Side-chain substitutions in a minibinder against the RsbRD N-terminal domain

A surface that mixes oily and charged side chains poses a chemical problem: a binder must cover the nonpolar parts without stranding polar groups away from water. The site here was such a surface, a largely helical region of the RsbT co-antagonist protein RsbRD N-terminal domain-containing protein from Desulfonatronum. Every structure and every effect on binding was computed, not measured.

Target sequence: MTNDIIELLKENRSMLVERWTEATLRTYPSESARFYSKEKDQFLNPVGHAMGKGLSEIFDAMLAGLDVQQIRPMLDSMVRIRAVQGFAPSNSLAFLLFIKKIIRDELGAEIQSKGLEKQLAAFEERVDGVLLVAFDVYAQCRQTLSDIKNSEFINRHTQLLKRANLMSEETRLS

Starting 65-residue minibinder: MSEEAIKELDELADNVIPFLPSEKTKEIVRKKAKAYKKLAKKKTTPEGKLIVINKFIIVLAEILQ

Computed backbone of the complex, before any changes:
Amino acid sequence: MTNDIIELLKENRSMLVERWTEATLRTYPSESARFYSKEKDQFLNPVGHAMGKGLSEIFDAMLAGLDVQQIRPMLDSMVRIRAVQGFAPSNSLAFLLFIKKIIRDELGAEIQSKGLEKQLAAFEERVDGVLLVAFDVYAQCRQTLSDIKNSEFINRHTQLLKRANLMSEETRLS
Amino acid sequence: MSEEAIKELDELADNVIPFLPSEKTKEIVRKKAKAYKKLAKKKTTPEGKLIVINKFIIVLAEILQ
Repeated sequence: MTNDIIELLKENRSMLVERWTEATLRTYPSESARFYSKEKDQFLNPVGHAMGKGLSEIFDAMLAGLDVQQIRPMLDSMVRIRAVQGFAPSNSLAFLLFIKKIIRDELGAEIQSKGLEKQLAAFEERVDGVLLVAFDVYAQCRQTLSDIKNSEFINRHTQLLKRANLMSEETRLS
Repeated sequence: MSEEAIKELDELADNVIPFLPSEKTKEIVRKKAKAYKKLAKKKTTPEGKLIVINKFIIVLAEILQ
């Protein structure tokens, strides 16, 4: 008997992730949405592949109860792609919330008959946590002034100058 | 249409370039945008042009990492 929301979601994983991916790809303009949804070859459609893989990984991580910071790397590719495409922050990230409606649309009657509404609400809080981390990733993509990025930029330039000086020294000694 | 794909590739580059940390990285993106526009012009179908645009999006997302 599946009186556990996590087991119910696991039983329906493939369908839920497929619907989540399809809904996410439909946020693109009609011609792009059609191509992204129909083209299954990952080398011809890397955007569609990145969305499907990322949503699958995030779904599994939420089922496993992983900390939202452990989920952050799974968000990177998807959120960076959306940021590159120039969507407003809400439009860029709202796709992470689609899973809530999808679960209720597909499994709502079963969830109600088994009395799982509180457990579902707790699962949906994990989705909210994922969205908050995704917003941090999005903001980082759109802003170039983080202290960490500035430090890495300075270090990279310093290393390039050292290599240039080393190349000069090697040329003189040869 | 070639004109629409060219405009989209320019818009993608314009969305990203202001947020890049150095002029060296900005120039890399400008050169890549030029190359992807040439590639899109060679494609004879809308699907071929979308493939080129899709690949450029991934390149830009990796550069932002």

Each variant was built on and compared with the template, the best design up to that point. All substitutions were in the binder. The starting design, the first template, could not be placed reliably on the target.

1. L20F+P21A changed neighboring loop residues with no established contacts. Affinity was expected to stay about the same. Adding an aromatic ring and removing proline's backbone constraint left the binding position uncertain, and neither change was kept.

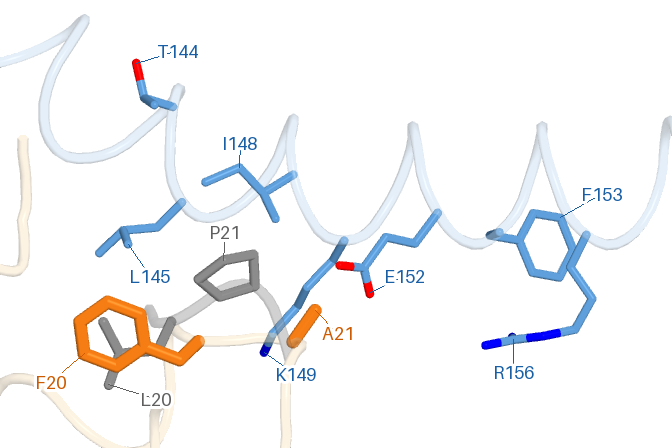
L20F+P21A near target T144, L145 and I148, with old side chains gray, new ones orange and target residues blue. The close-ups each come from a single predicted structure, whose polar contacts are dashed; only those that persist from model to model count as bonds in the text.

2. F19Q+Q65D altered helix 1 and the C-terminus, where the template's contacts were unknown. The variant was expected to bind about as well as the template, which was retained. Q19 grazed target R142, L145 and K149. D65 formed a salt bridge with target R80 but lay near target D76, so attraction and repulsion may have offset each other.

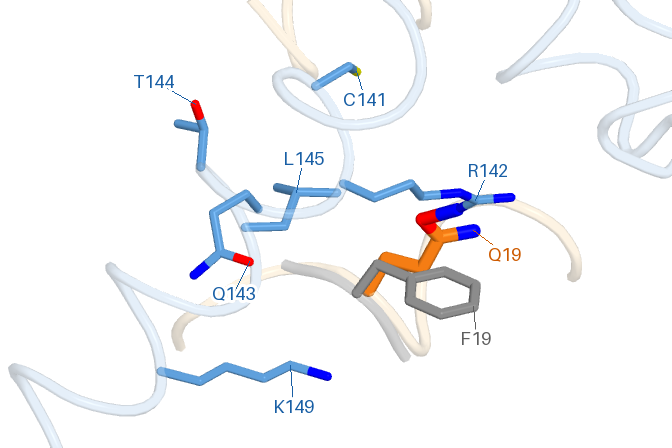
F19Q with target R142, L145 and K149.

3. L20T+I51W put a small polar residue in the loop and a bulky aromatic in helix 3, again at positions without known partners. No real change in affinity was expected. The complex remained ill defined, and the template stood.

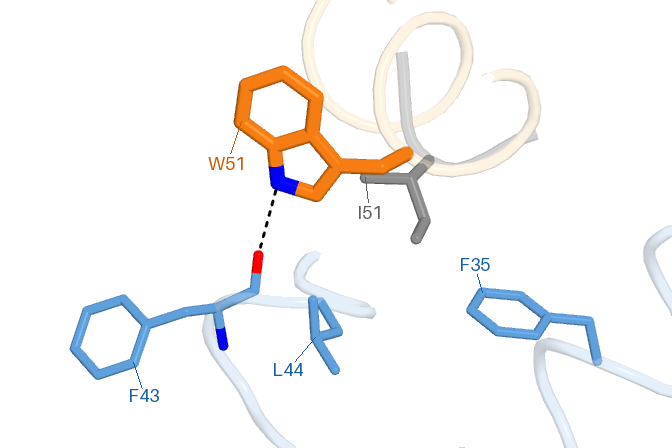
I51W with target F35, F43 and L44.

4. A61F+Q65Y introduced aromatic rings near the C-terminus, where no contacts had been assigned. This was expected to give a weaker binder and was dropped. Without a dependable model of either complex, the cause was unclear.

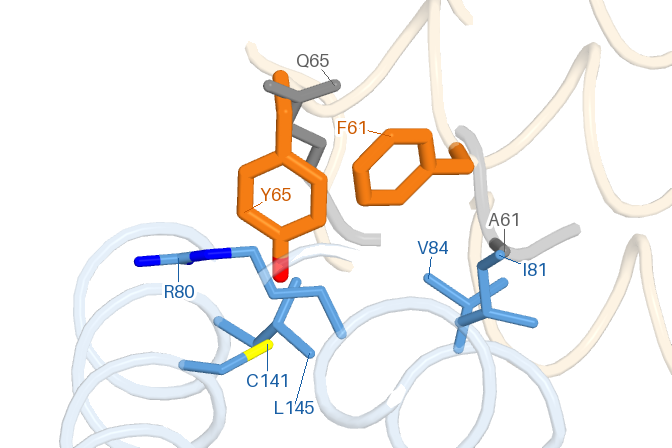
A61F+Q65Y with target R80, I81 and V84.

5. E11R+L50F reversed a charge in helix 1 and enlarged a hydrophobic residue in helix 3; neither position had a known partner. The pair was expected to enhance affinity and became the template. R11 hydrogen-bonded to the backbone of target Q85, while F50 lay against target S32, F35 and Y36. A long hydrogen-bond donor and a ring among aromatics could plausibly anchor separate patches, though their contributions were not separated.

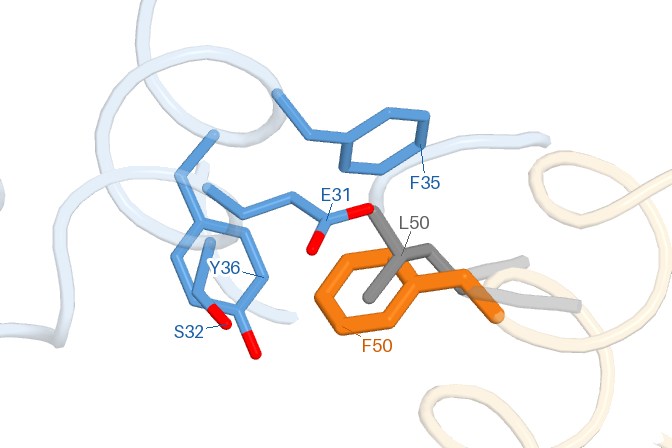
L50F with target S32, F35 and Y36.

6. I51V+N54H changed helix 3, where I51 had rested on target F35 and L44, and N54 had hydrogen-bonded to target Y36 while touching Y36 and V47. The variant was expected to be a much weaker binder. It no longer had a well-defined position. Valine may have covered too little nonpolar surface, or histidine may have fitted poorly in the amide's place.

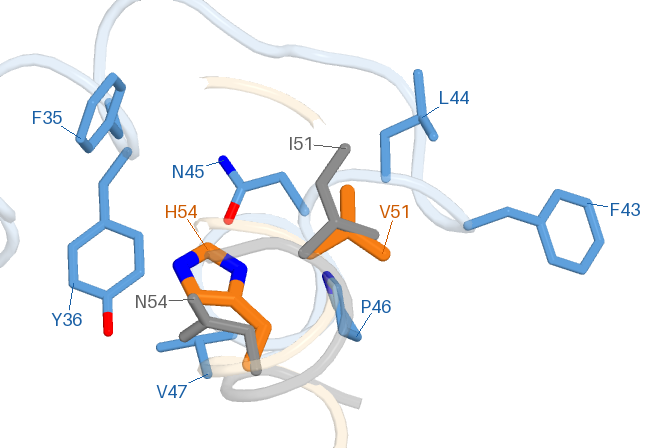
I51V+N54H with target F35, Y36, L44 and V47.

7. L12S+L60E+Q65N replaced the leucines that met target V84 and shortened the glutamine lying against target R80. A reduction in affinity was expected. No reliable arrangement emerged. Polar side chains would be poor cover for V84 and might also have loosened the binder's own core.

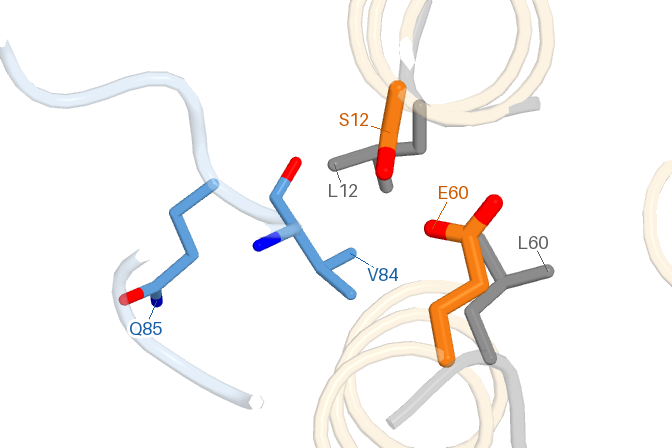
L12S+L60E, laid onto the template's pose, with target V84 and Q85.

8. R11K+E62R exchanged the arginine bonded to the target Q85 backbone and reversed the charge of a glutamate with no lasting target contact. The result was expected to be a weaker binder, and its placement was uncertain. Lysine preserved the charge but lacked arginine's reach and branched donor group, a possible cause, although E62R could also have contributed.

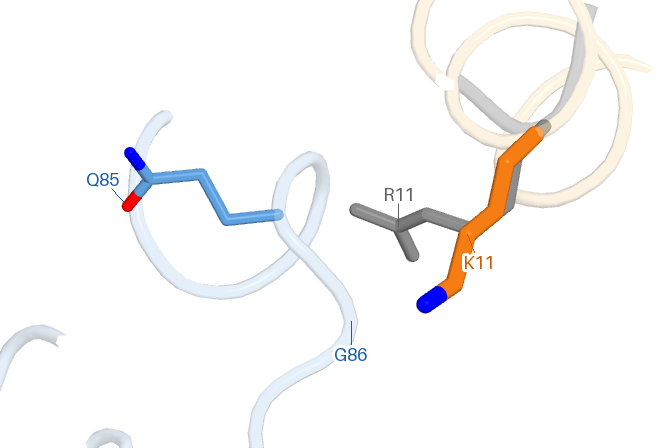
R11K with target Q85 and G86.

9. A61L enlarged an alanine that sat against target R80 and I81. This substitution alone was expected to reduce affinity sharply. The binder lost its defined position, suggesting that leucine was too long for the space available.

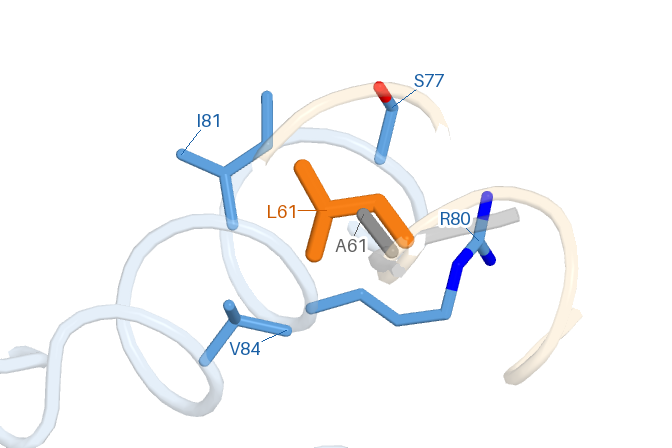
A61L, laid onto the template's pose, with target R80, I81 and V84.

10. F19M replaced a ring resting on target R142 and L145 with a flexible chain. The variant was expected to be a stronger binder and was adopted as the template. M19 only brushed target A83, R142, T144, L145 and I148, which hardly explained the gain. Binder N15, however, acquired a hydrogen bond to the target A83 backbone, so methionine may have let helix 1 settle more favorably.

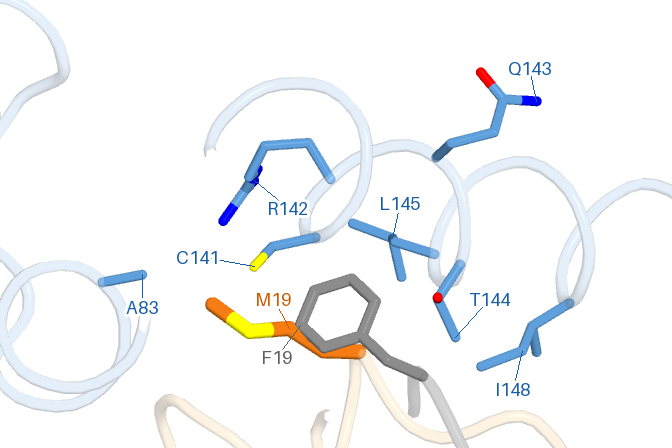
F19M with target A83, R142, T144, L145 and I148.

11. R11P put proline in helix 1 in place of the arginine that reached the target Q85 backbone. A large loss of affinity was expected. P11 had no persistent target contact, and binder I58 lost touch with target V47. Besides removing the hydrogen bond, proline probably distorted the helix.

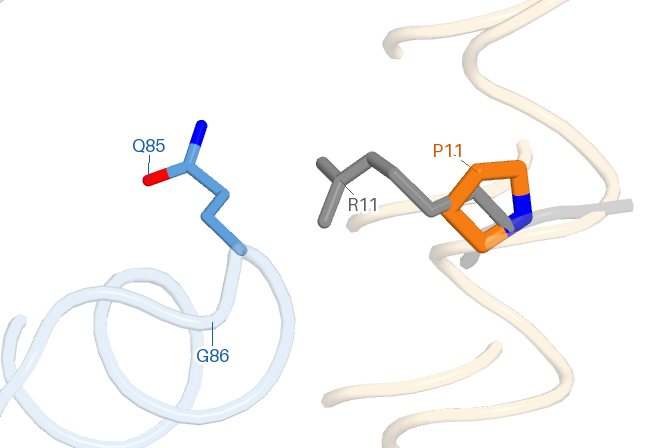
R11P with target Q85 and G86.

12. N15D+E47D+A61N altered three interface positions. N15 had hydrogen-bonded to the backbone of target A83 and V84, E47 had lain near the like-charged target E39, and A61 had nestled against target R80 and I81, its backbone bonded to R80. The variant was expected to be a far weaker binder. Its contacts could not be assigned. Aspartate cannot donate hydrogen bonds as the N15 amide could, D47 remained negative, and N61 was polar in a snug space; any of these might have mattered.

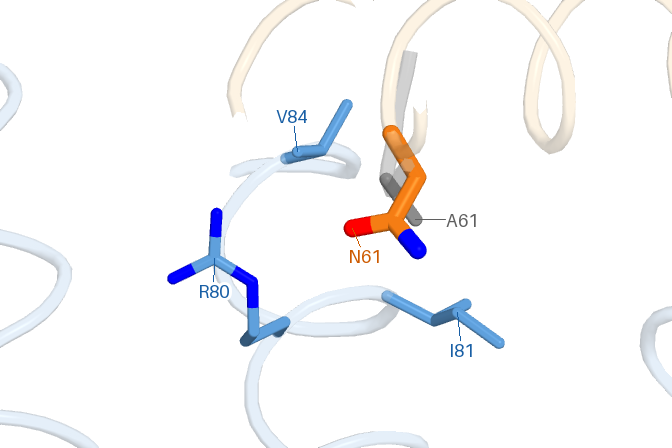
A61N with target R80, I81 and V84.

13. R11G removed the side chain bonded to the target Q85 backbone altogether. It was expected to reduce affinity. G11 made no stable target contact, and a new hydrogen bond from the binder M19 backbone to target T144 apparently did not compensate. Together with the proline and lysine variants, this suggested a role for arginine's reach, though glycine also tends to loosen helices.

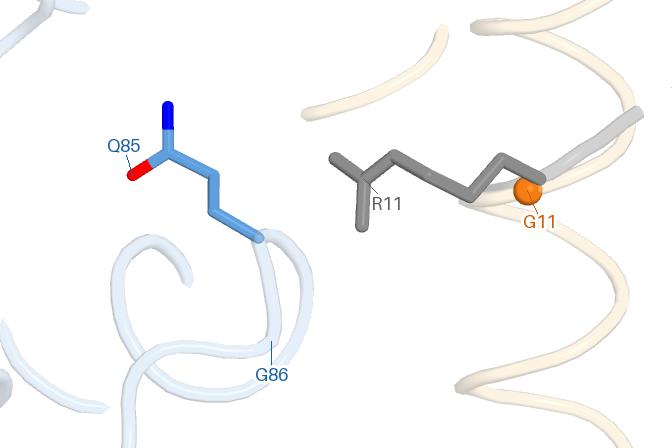
R11G with target Q85 and G86.

14. M19L+K26M replaced the methionine lightly touching target A83, R142, T144, L145 and I148, and a helix 2 lysine without a regular partner. The expectation was a weaker binder. L19 pressed on target L145 alone, and M26 grazed target E152. Branched leucine may have adapted less well than methionine, or losing a positive charge near E152 may have been costly.

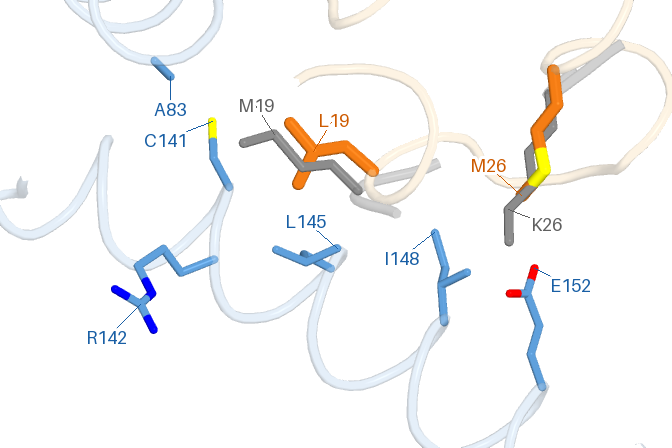
M19L+K26M with target R142, L145, I148 and E152.

15. I58M+A61V changed helix 3, where I58 had contacted target P46, V47 and I81, and A61 had met target R80 and I81, with a backbone bond to R80. These substitutions were expected to enhance affinity and were carried forward. M58 kept P46 and I81, while V61 touched R80, I81 and now V84. Binder F50 traded target Y36 for E31. Compact valine may have filled a space too short for leucine, but the credit could not be divided between V61 and M58.

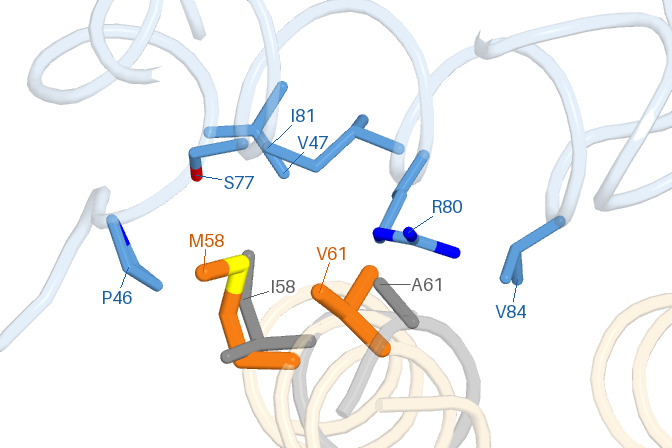
I58M+A61V with target P46, V47, R80, I81 and V84.

16. M1G+P18A+E47R replaced an N-terminal methionine with no consistent contact, a helix 1 proline grazing target L145 and I148, and a glutamate skimming target F35. The variant was expected to be a much stronger binder and became the template. G1 stayed clear of the target, A18 brushed L145, and R47 formed a salt bridge with target E39. Binder P21 gained target T144, and F50 returned from target E31 to Y36, while binder N15 and I57 lost contacts with target R142 and V47, respectively. Charge complementarity was a likely contributor, as was a more regular helix without P18, but neither was tested alone.

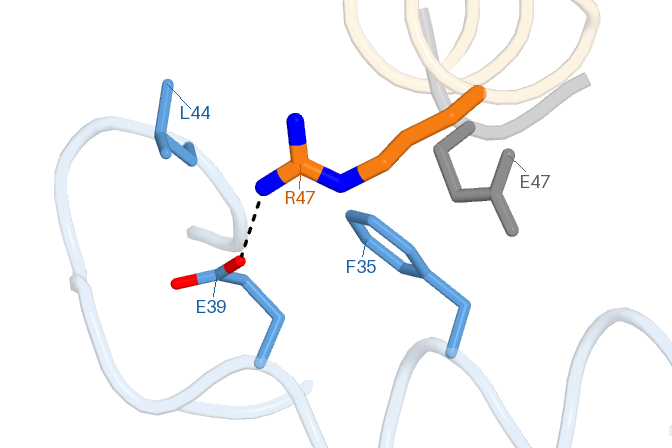
E47R with target F35, E39 and L44.

Variant 16 was the best overall, with a confidently modelled interface and far stronger predicted binding than the start. It carried M1G+E11R+P18A+F19M+E47R+L50F+I58M+A61V.

Final sequence: GSEEAIKELDRLADNVIAMLPSEKTKEIVRKKAKAYKKLAKKKTTPRGKFIVINKFIMVLVEILQ

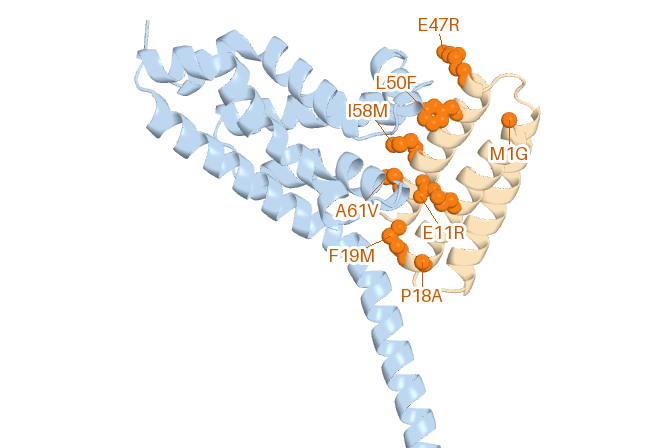
The final complex, with the target pale blue, the binder pale orange and side chains differing from the start as orange spheres.

The predictions favored nonpolar cover over two target patches. Around target F35, Y36 and L44, the binder offered aromatic F50 and aliphatic I51, with the N54 amide bonding to Y36. Target V84 was covered by binder L12, V16, L60 and V61, and target P46 and I81 by M58. At the edge, flexible M19 and P21 met target R142 and T144.

The favored polar groups were binder R11 and N15, hydrogen-bonding to the target backbone from A83 to Q85, and a positive residue at binder position 47 facing target E39. Neutral Q65 bonded to target D76 and lay against R80, which also bonded to the L64 backbone.

The predictions most directly disfavored proline or glycine at binder position 11 and leucine at 61. Less certainly, because other substitutions accompanied them, they argued against aromatic or polar residues at 61, polar residues at 12 and 60, an acid at 15, and changes to I51 and N54 together.